# Nanobody mutations against a Fido domain-containing protein

The target is a Fido domain-containing protein from Vibrionaceae: MITLSLDDVINIHDEILTTERGSQGYYGNDRLGGALGRIETNVLYGGMDDLFEVAALYIEAISKGHCFVDANKRTALTAASTFLELHDVTLKTEKNLAYVVESFVKNEINSNDLADILREMSIY

The starting nanobody, numbered sequentially, is: QVQLVESGGGSVQAGGSLRLSCAASGSVSGISLMGWYRQAPGKQRELVAAIARYNIKAYADFVKGRFTISRDNAKNTVYLQMNSLKPEDTAVYYCKARLRSDVDSYEAVDYWGQGTQVTVSS

Folding the sequences together gives this model.
């Protein structure tokens, strides 16, 4: 299973802001890097092999970590979508996904719920 | 419709280098991912490297830093620089492009090139 690095996530964020306007900036703390490292460890050594559970963990790490000045939720969704594409899974681009990420950030759904929604919204 | 044309394959001695090219033509605006896969005789086709939107790159574990994928967006062309080639790299290398419909994301279609032979002799 291919995983996303900190540099990958920063590149996604920076590209989003060149096209969608927002305040640039990464706060530079180790929180995001640590969260991404735990995902990689769980994939390599923890027996985590469900693509949608991993995709949900990227959304959690990016959207709830407050790592960027702006565009945290858009970056989170785009990172999850990119991760799935690298594994030949296409996440549908319906506007409902933005709403789903918002509900997750508000703790109205949990990580398992998010993984299930991503699975239902995907084709392969 | 997208057409993919691979080039750059051939024969080389172990330790040598090759650069594969994959030029995409046709309705290329919907491409979300391009990548290289390989298939040796009697083996399953396997991912070598992929490049997604935002220049996100992925490599198979067996690459171990020997190969580099890159893209020239102006030419709609993806490259695979293969260095330190080994006899076990001998295979037919295929380019893939995945397209998503702008109108309906339920339809994702994969396009494949014809394949280009890479042969690495000891």
């Amino acid at each position: 299973m291919i995983t996303l690095s900190l540099d990958d996530v920063i590149n996604i964020h920076d590209e989003i802001l060149t096209t969608e306007r927002g305040s640039q900036g990464y706060y530079g703390n180790d929180r995001l890097g640590g969260a991404l490292g735990r995902i990689e460890t769980n994939v390599l050594y923890g027996g985590m092999d469900d693509l949608f559970e991993v995709a949900a963990l990227y959304i959690e790490a990016i959207s709830k970590g407050h790592c960027f000045v702006d565009a945290n939720k858009r970056t989170a969704l785009t990172a999850a979508s990119t991760f799935l594409e690298l594994h030949d899974v296409t996440l549908k681009t319906e506007k409902n996904l933005a709403y789903v990420v918002e509900s997750f950030v508000k703790n109205e759904i949990n990580s398992n719920d998010l993984a299930d929604i991503l699975r239902e919204m995907s084709i392969y | 419709q997208v057409q993919l044309v691979e080039s750059g394959g051939g024969s080389v001695q172990a330790g040598g280098s090759l650069r594969l090219s994959c030029a995409a033509s046709g309705s290329v605006s919907g491409i979300s991912l391009m990548g290289w896969y390989r298939q040796a005789p009697g083996k399953q086709r396997e991912l070598v490297a992929a490049i997604a939107r935002y220049n996100i790159k992925a490599y198979a574990d067996f690459v171990k830093g020997r190969f580099t994928i890159s893209r020239d967006n102006a030419k709609n062309t993806v490259y695979l620089q293969m260095n330190s080639l080994k006899p076990e790299d001998t295979a037919v290398y295929y380019c893939k492009a995945r397209l998503r419909s702008d109108v309906d994301s339920y339809e994702a279609v994969d396009y494949w090139g014809q394949g280009t032979q890479v042969t690495v002799s000891s």

All structures and outcomes here are computed predictions, plausible but untested by experiment.

## 1. Positions 54, 98, 105 and 106

The nanobody changes Tyr54 to Leu, Arg98 to Gln, Ser105 to Ala and Tyr106 to Asn. Tyr54 (CDR2) rests on target Ile12, Glu15 and Thr78; in CDR3, Arg98 hydrogen-bonds to the target's Asp88 backbone, while Ser105 and Tyr106 meet its Lys92. The variant is expected to be a weaker binder. No reliable pose emerges, leaving the cause open.

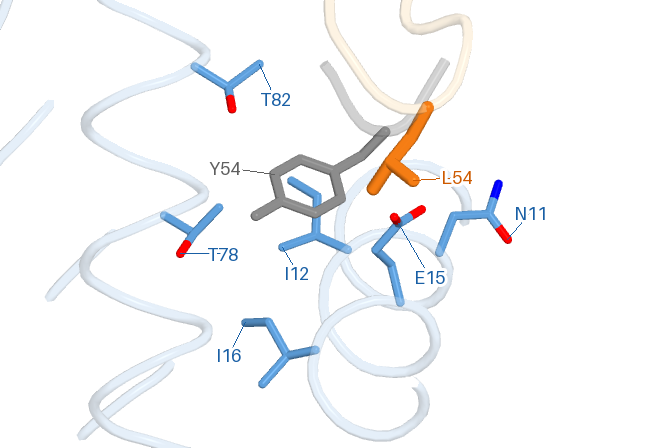
Tyr54 to Leu near target Ile12, Glu15 and Thr78, with the old side chain gray, the new one orange and target residues blue. These views use one predicted model apiece and draw its polar contacts as dashes; the description keeps to bonds found in a majority of the models.

## 2. Position 100

Arg100 to Tyr replaces a CDR3 residue that contacts target Thr90 and hydrogen-bonds to the Leu91 backbone. The mutation is predicted to be helpful and is kept. Tyrosine gives up that bond but spans target Thr90, Lys92 and Ile123, suggesting that a ring suits these loops better than a positive charge beside Lys92.

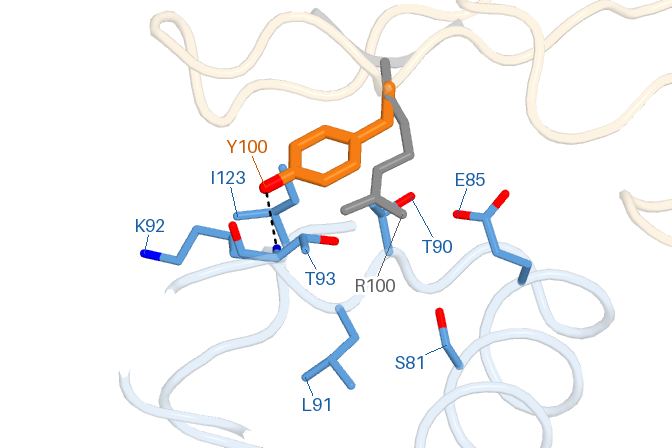
Arg100 to Tyr near target Thr90, Lys92 and Ile123.

## 3. Positions 100, 106 and 107

Tyr100 to Leu and Tyr106 to Asp remove two rings from target Lys92, and Glu107 to Asp shortens a residue grazing target Ile123. This variant is inferior by the score. Its placement is uncertain, but lost aromatic packing may contribute.

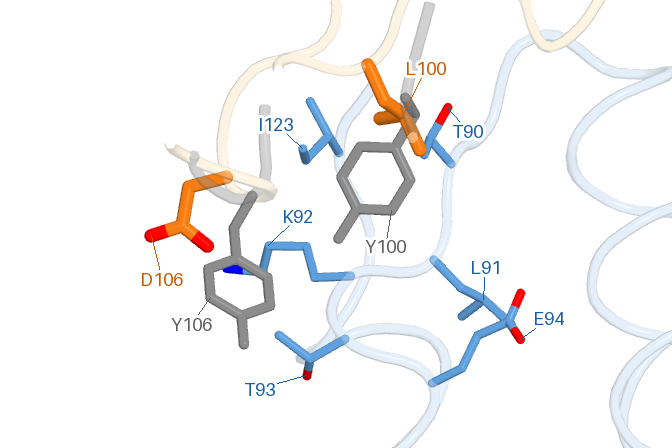
Tyr100 to Leu and Tyr106 to Asp near target Thr90, Lys92 and Ile123.

## 4. Position 56

Ile56 to His alters a CDR2 residue nestled against target helix residues Asp8, Ile12 and Thr82. A much weaker binder is expected. No dependable pose results; a polar ring probably fits poorly where a branched aliphatic group sat.

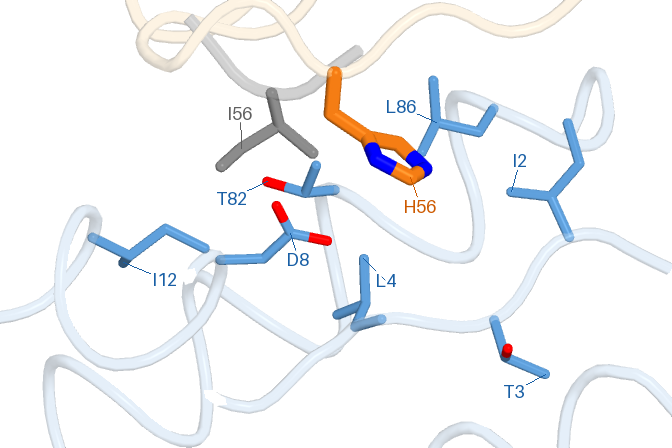
Ile56 to His near target Asp8, Ile12 and Thr82.

## 5. Positions 54, 55, 58 and 98

The mutations are Tyr54 to Asp, Asn55 to Tyr, Ala58 to Val and Arg98 to His. Tyr54 covers the target's Ile12 patch, Asn55 has no lasting contact, Ala58 meets target Ile2 and Leu86, and Arg98 bonds to target Asp88 and Thr90. The set is predicted to be very harmful. The pose is unresolved, though Asp54 could be repelled by target Glu15.

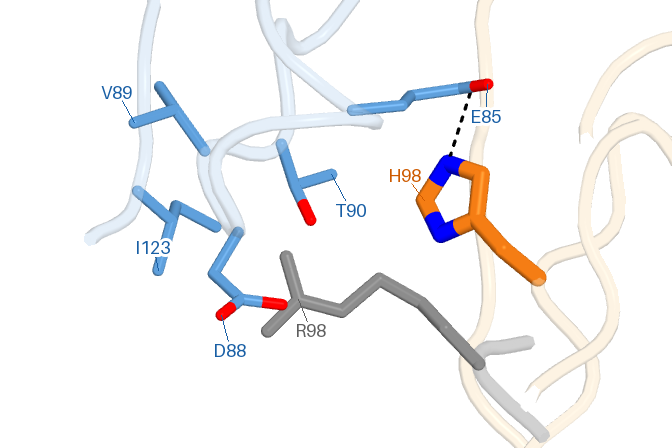
Arg98 to His near target Asp88 and Thr90.

## 6. Positions 33, 98 and 106

Leu33 to Ile, in CDR1, joins Arg98 to His and Tyr106 to Phe. The old residues contact target Glu85 and Leu86, Asp88 and Thr90, and Lys92, respectively. By the score, the variant is far inferior and cannot be placed reliably. His98 is shared with variant 5, making it a suspect, although it is never tested alone.

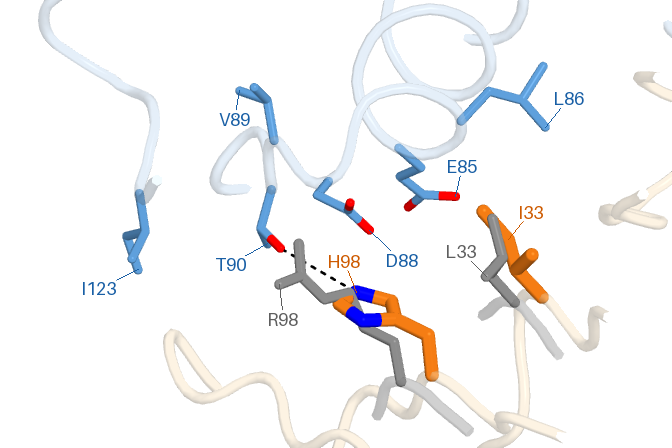
Arg98 to His and Leu33 to Ile near target Glu85, Leu86 and Asp88.

## 7. Positions 32, 50, 56 and 98

This variant combines Ser32 to Lys, Ala50 to Tyr, Ile56 to Met and Arg98 to Tyr. Ser32 hydrogen-bonds to target Glu85, Ala50 skims target Leu86, and Ile56 and Arg98 retain the contacts above. Predicted binding is much weaker. Without a trustworthy pose, crowding by the bulkier residues is only a guess.

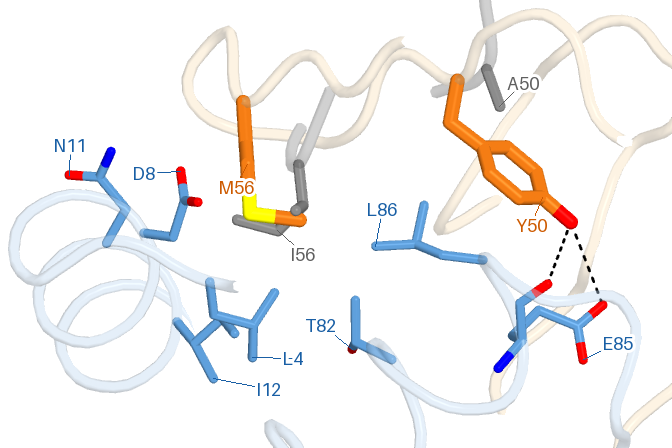
Ile56 to Met and Ala50 to Tyr near target Ile12, Thr82 and Leu86.

## 8. Positions 28, 32 and 100

Val28 to Ile changes a CDR1 residue without steady contacts, Ser32 to Thr alters a partner of target Glu85, and Tyr100 to Arg removes the ring over target Thr90, Lys92 and Ile123. Together they are predicted to be harmful. The pose is uncertain, but undoing the gain of variant 2 is a likely cause.

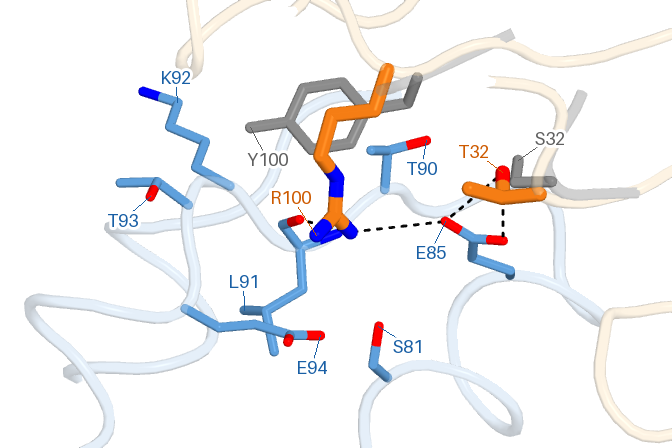
Tyr100 to Arg and Ser32 to Thr near target Glu85, Thr90 and Lys92.

## 9. Positions 29, 33, 54 and 108

Ser29 to Phe, at a position free of stable contacts, accompanies Leu33 to Val by target Glu85, Tyr54 to Phe by target Ile12, and Ala108 to Val by target Ile123. The combination is predicted to be harmless, with no gain, and is not kept. Phe54 holds most of its packing, Val33 loosens and Val108 reaches target Thr90. Nanobody Arg53 gains a salt bridge to target Glu85 while Tyr100 loses contacts, so the effects may cancel.

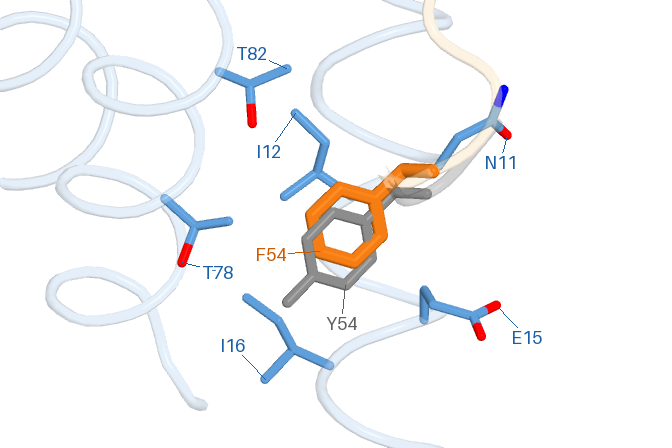
Tyr54 to Phe near target Ile12, Glu15 and Thr78.

## 10. Positions 50, 56 and 106

Ala50 to Lys, Ile56 to Val and Tyr106 to His replace residues that brush target Leu86, lie on the Ile12 patch and contact Lys92, respectively. The variant is expected to be a stronger binder and becomes the best design so far. Lys50 forms a salt bridge with target Asp88 and a hydrogen bond to the Leu86 backbone, Val56 preserves its packing, and His106 touches only lightly. The charge pair is a plausible, though not isolated, source of the gain.

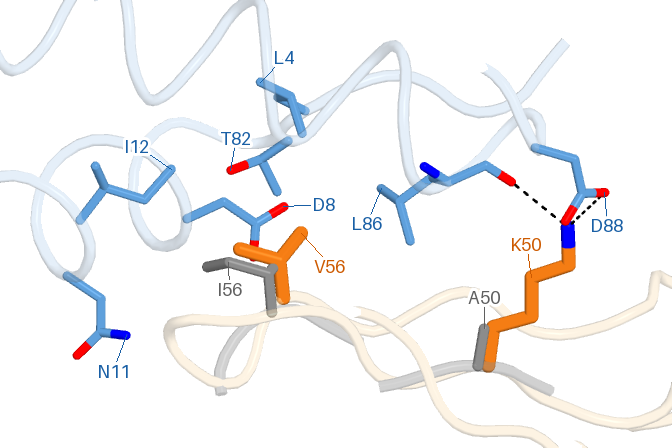
Ile56 to Val and Ala50 to Lys near target Ile12, Leu86 and Asp88.

## 11. Position 33

Leu33 to Phe enlarges a residue now in light contact with target Glu85, Leu86 and Asp88. The result is inferior by the score. Phenylalanine leans on Glu85 alone, and may be too bulky to settle among all three.

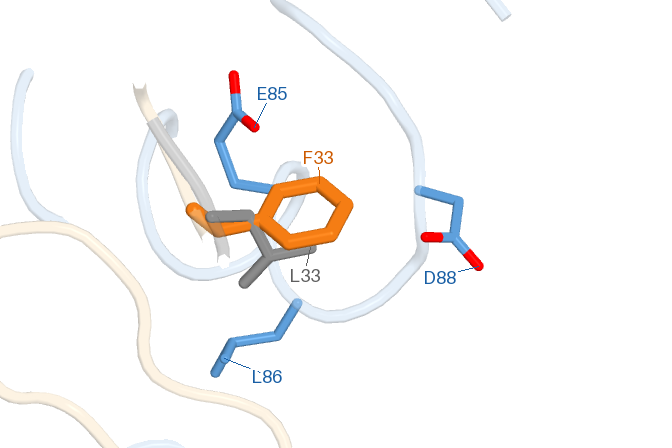
Leu33 to Phe near target Glu85, Leu86 and Asp88.

## 12. Positions 33, 53, 56 and 58

Leu33 to Phe returns with Arg53 to His, Val56 to Leu and Ala58 to Pro. Arg53 grazes target Thr82, Val56 sits on target Asp8, Ile12 and Thr82, and Ala58 meets target Ile2. This is expected to be a far weaker binder, with no settled pose. Beyond the cost of Phe33, proline may distort the strand and leucine may fit poorly.

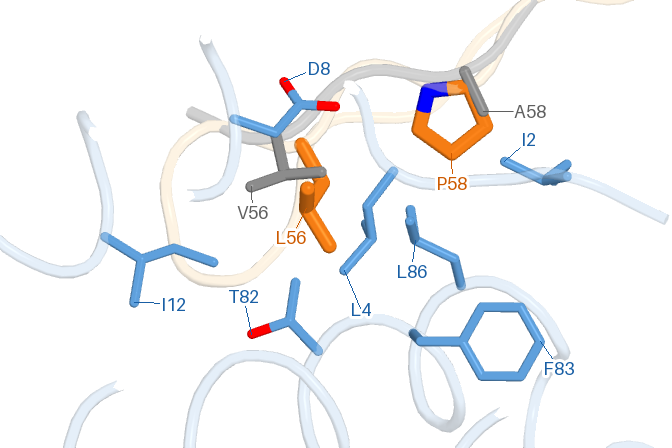
Val56 to Leu and Ala58 to Pro, overlaid on the earlier design's pose, near target Ile2, Ile12 and Thr82.

## 13. Position 32

Ser32 to Tyr replaces a small hydrogen-bond partner of target Glu85. The prediction is that this is harmful. Tyrosine lies against Glu85 and bonds to target Thr90, but nanobody Arg98 loses its own Thr90 bond and Tyr100 leaves target Lys92 and Ile123. Although nanobody Arg53 gains a salt bridge, the ring seems to displace useful CDR3 contacts.

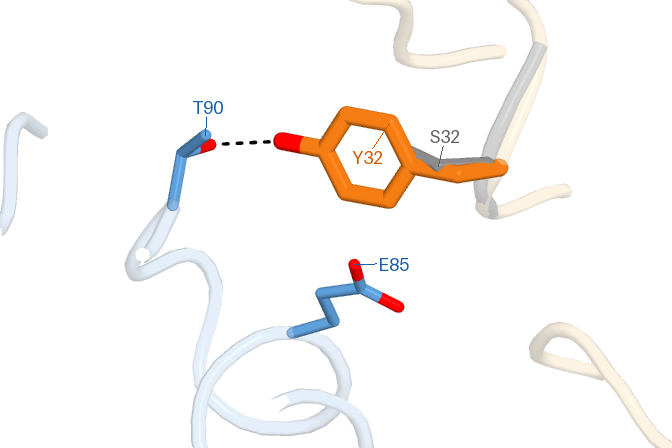
Ser32 to Tyr near target Glu85 and Thr90.

## 14. Positions 55, 96 and 98

Asn55 to Thr changes a residue with no regular contact, while Lys96 to Ser and Arg98 to Ser remove a salt bridge and a backbone hydrogen bond to target Asp88. The variant is far inferior by the score. No credible pose is found; two serines are probably too short to hold Asp88.

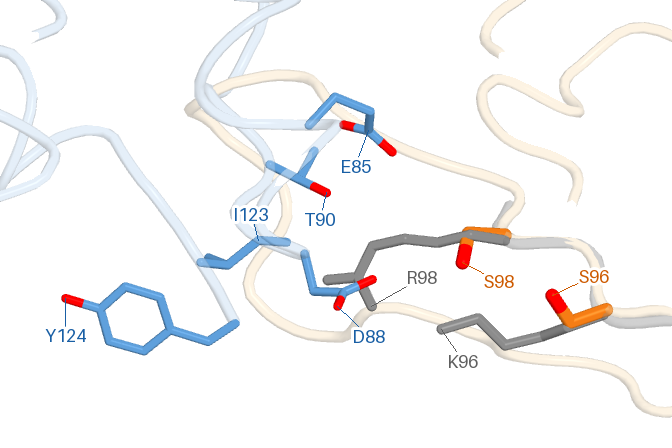
Arg98 to Ser and Lys96 to Ser, overlaid on the earlier design's pose, near target Asp88 and Thr90.

## 15. Position 53

Arg53 to Ser shortens a CDR2 residue that only skims target Thr82. A stronger binder is expected, and the mutation is carried forward. Ser53 hydrogen-bonds to target Glu85 through both backbone and side chain, suggesting that a compact donor serves better here than a long, flexible cation.

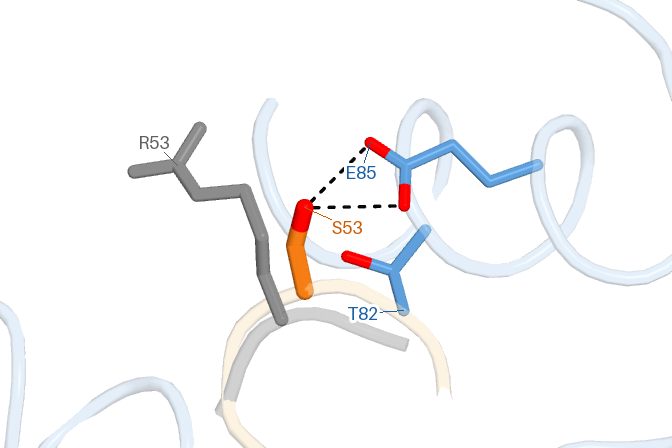
Arg53 to Ser near target Thr82 and Glu85.

## 16. Positions 32, 101, 108 and 109

The mutations are Ser32 to Thr, Ser101 to Val, Ala108 to Val and Val109 to Tyr. Ser32 now just brushes target Glu85, Ala108 grazes target Thr90 and Ile123, and the others lack steady contacts. Superior by the score, this becomes the best design so far. Val108 packs against target Thr90, Ile123 and Tyr124, while nanobody Tyr100 gains a bond to the target's Thr93 backbone and Arg98 loses one to Thr90. Fuller CDR3 packing may explain the gain, though Val108 also appeared in the neutral variant 9.

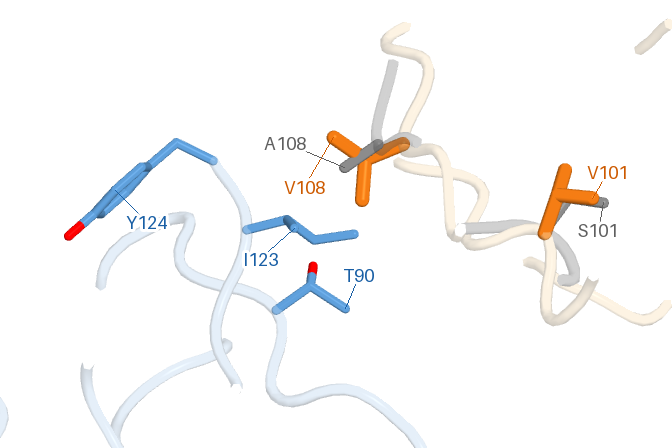
Ala108 to Val and Ser101 to Val, with target Thr90, Ile123 and Tyr124.

## 17. Position 54

Tyr54 to Phe removes the hydroxyl from a residue that covers target Ile12, Glu15 and Thr78 and bonds through its backbone to Asn11. Predicted to be harmless but no better, it is not adopted. All these contacts persist, implying that the hydroxyl contributes little.

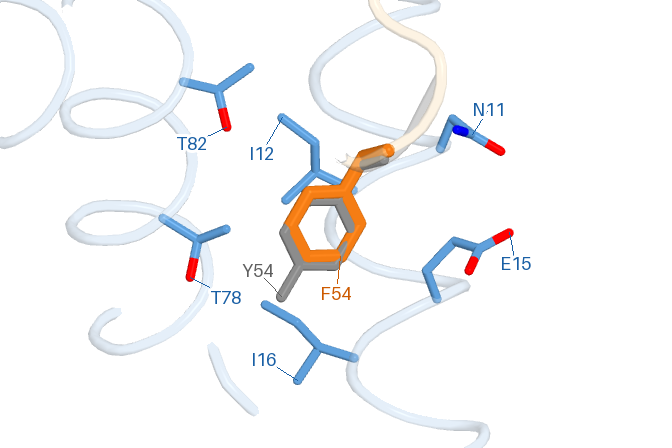
Tyr54 to Phe near target Asn11, Ile12, Glu15 and Thr78.

## 18. Positions 98, 102 and 107

Arg98 to Asn replaces a partner of the target's Asp88 backbone, while Asp102 to Thr and Glu107 to Tyr change residues grazing target Thr93 and Ile123. The variant is expected to be a stronger binder and is kept. Asn98 hydrogen-bonds to Asp88 itself, and the other two remain peripheral. Nanobody Thr32, Leu33 and Ala52 close onto target Glu85, although Tyr54 loses target Asn11 and Tyr100 loses Ile123. The shorter residue may allow closer seating, but no mutation can be credited alone.

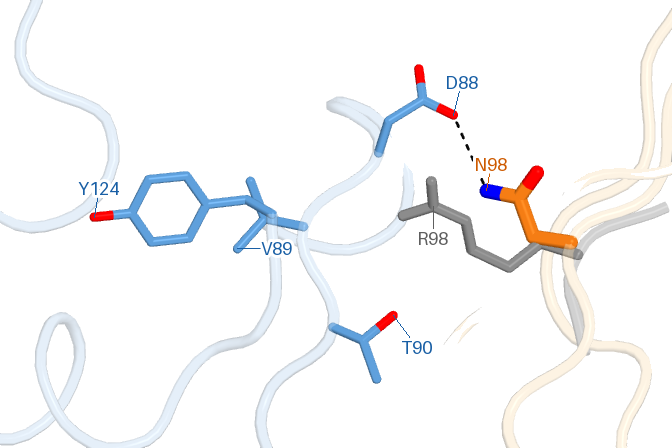
Arg98 to Asn near target Asp88 and Thr90.

## What the predictions favor

The best design overall is variant 18, far superior to the start by the score and with a confidently modelled interface: QVQLVESGGGSVQAGGSLRLSCAASGSVSGITLMGWYRQAPGKQRELVAKIASYNVKAYADFVKGRFTISRDNAKNTVYLQMNSLKPEDTAVYYCKANLYVTVDSHYVYDYWGQGTQVTVSS

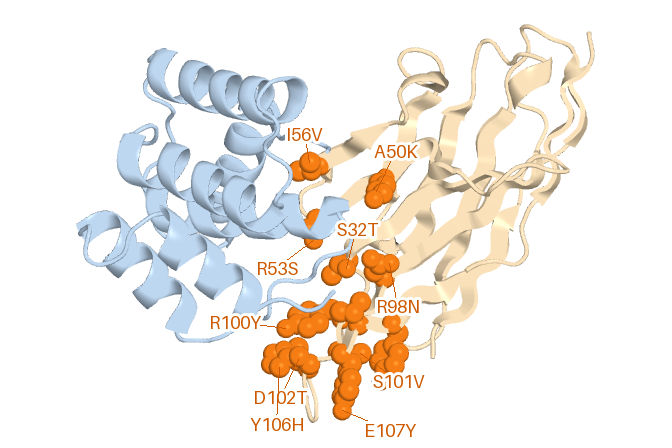
The final complex, with the target pale blue, the nanobody pale orange and side chains that differ from the start as orange spheres.

On the target's helices around Ile12, the predictions favor an aromatic ring at nanobody position 54, either Tyr or Phe, and a compact branched residue at 56, Val or Ile. Nanobody Ala58 covers nearby target Ile2.

Target Glu85, Leu86 and Asp88 form the largely polar center. Modelled binding favors a small hydrogen-bond donor at nanobody position 53, with modest side chains at 32, 33 and 52. Lys50 and Lys96 supply salt bridges to Asp88, and Asn98 adds a hydrogen bond. On the target loops around Thr90 and Ile123, the favored nanobody residues are Tyr100 and, less certainly, Val108, with His106 against target Lys92.

Single mutations argue against large rings at nanobody positions 32 and 33, histidine at 56, and arginine at 53 or 100. Stripping away the partners of target Asp88 also looks unfavorable, though that evidence comes only from combined mutations.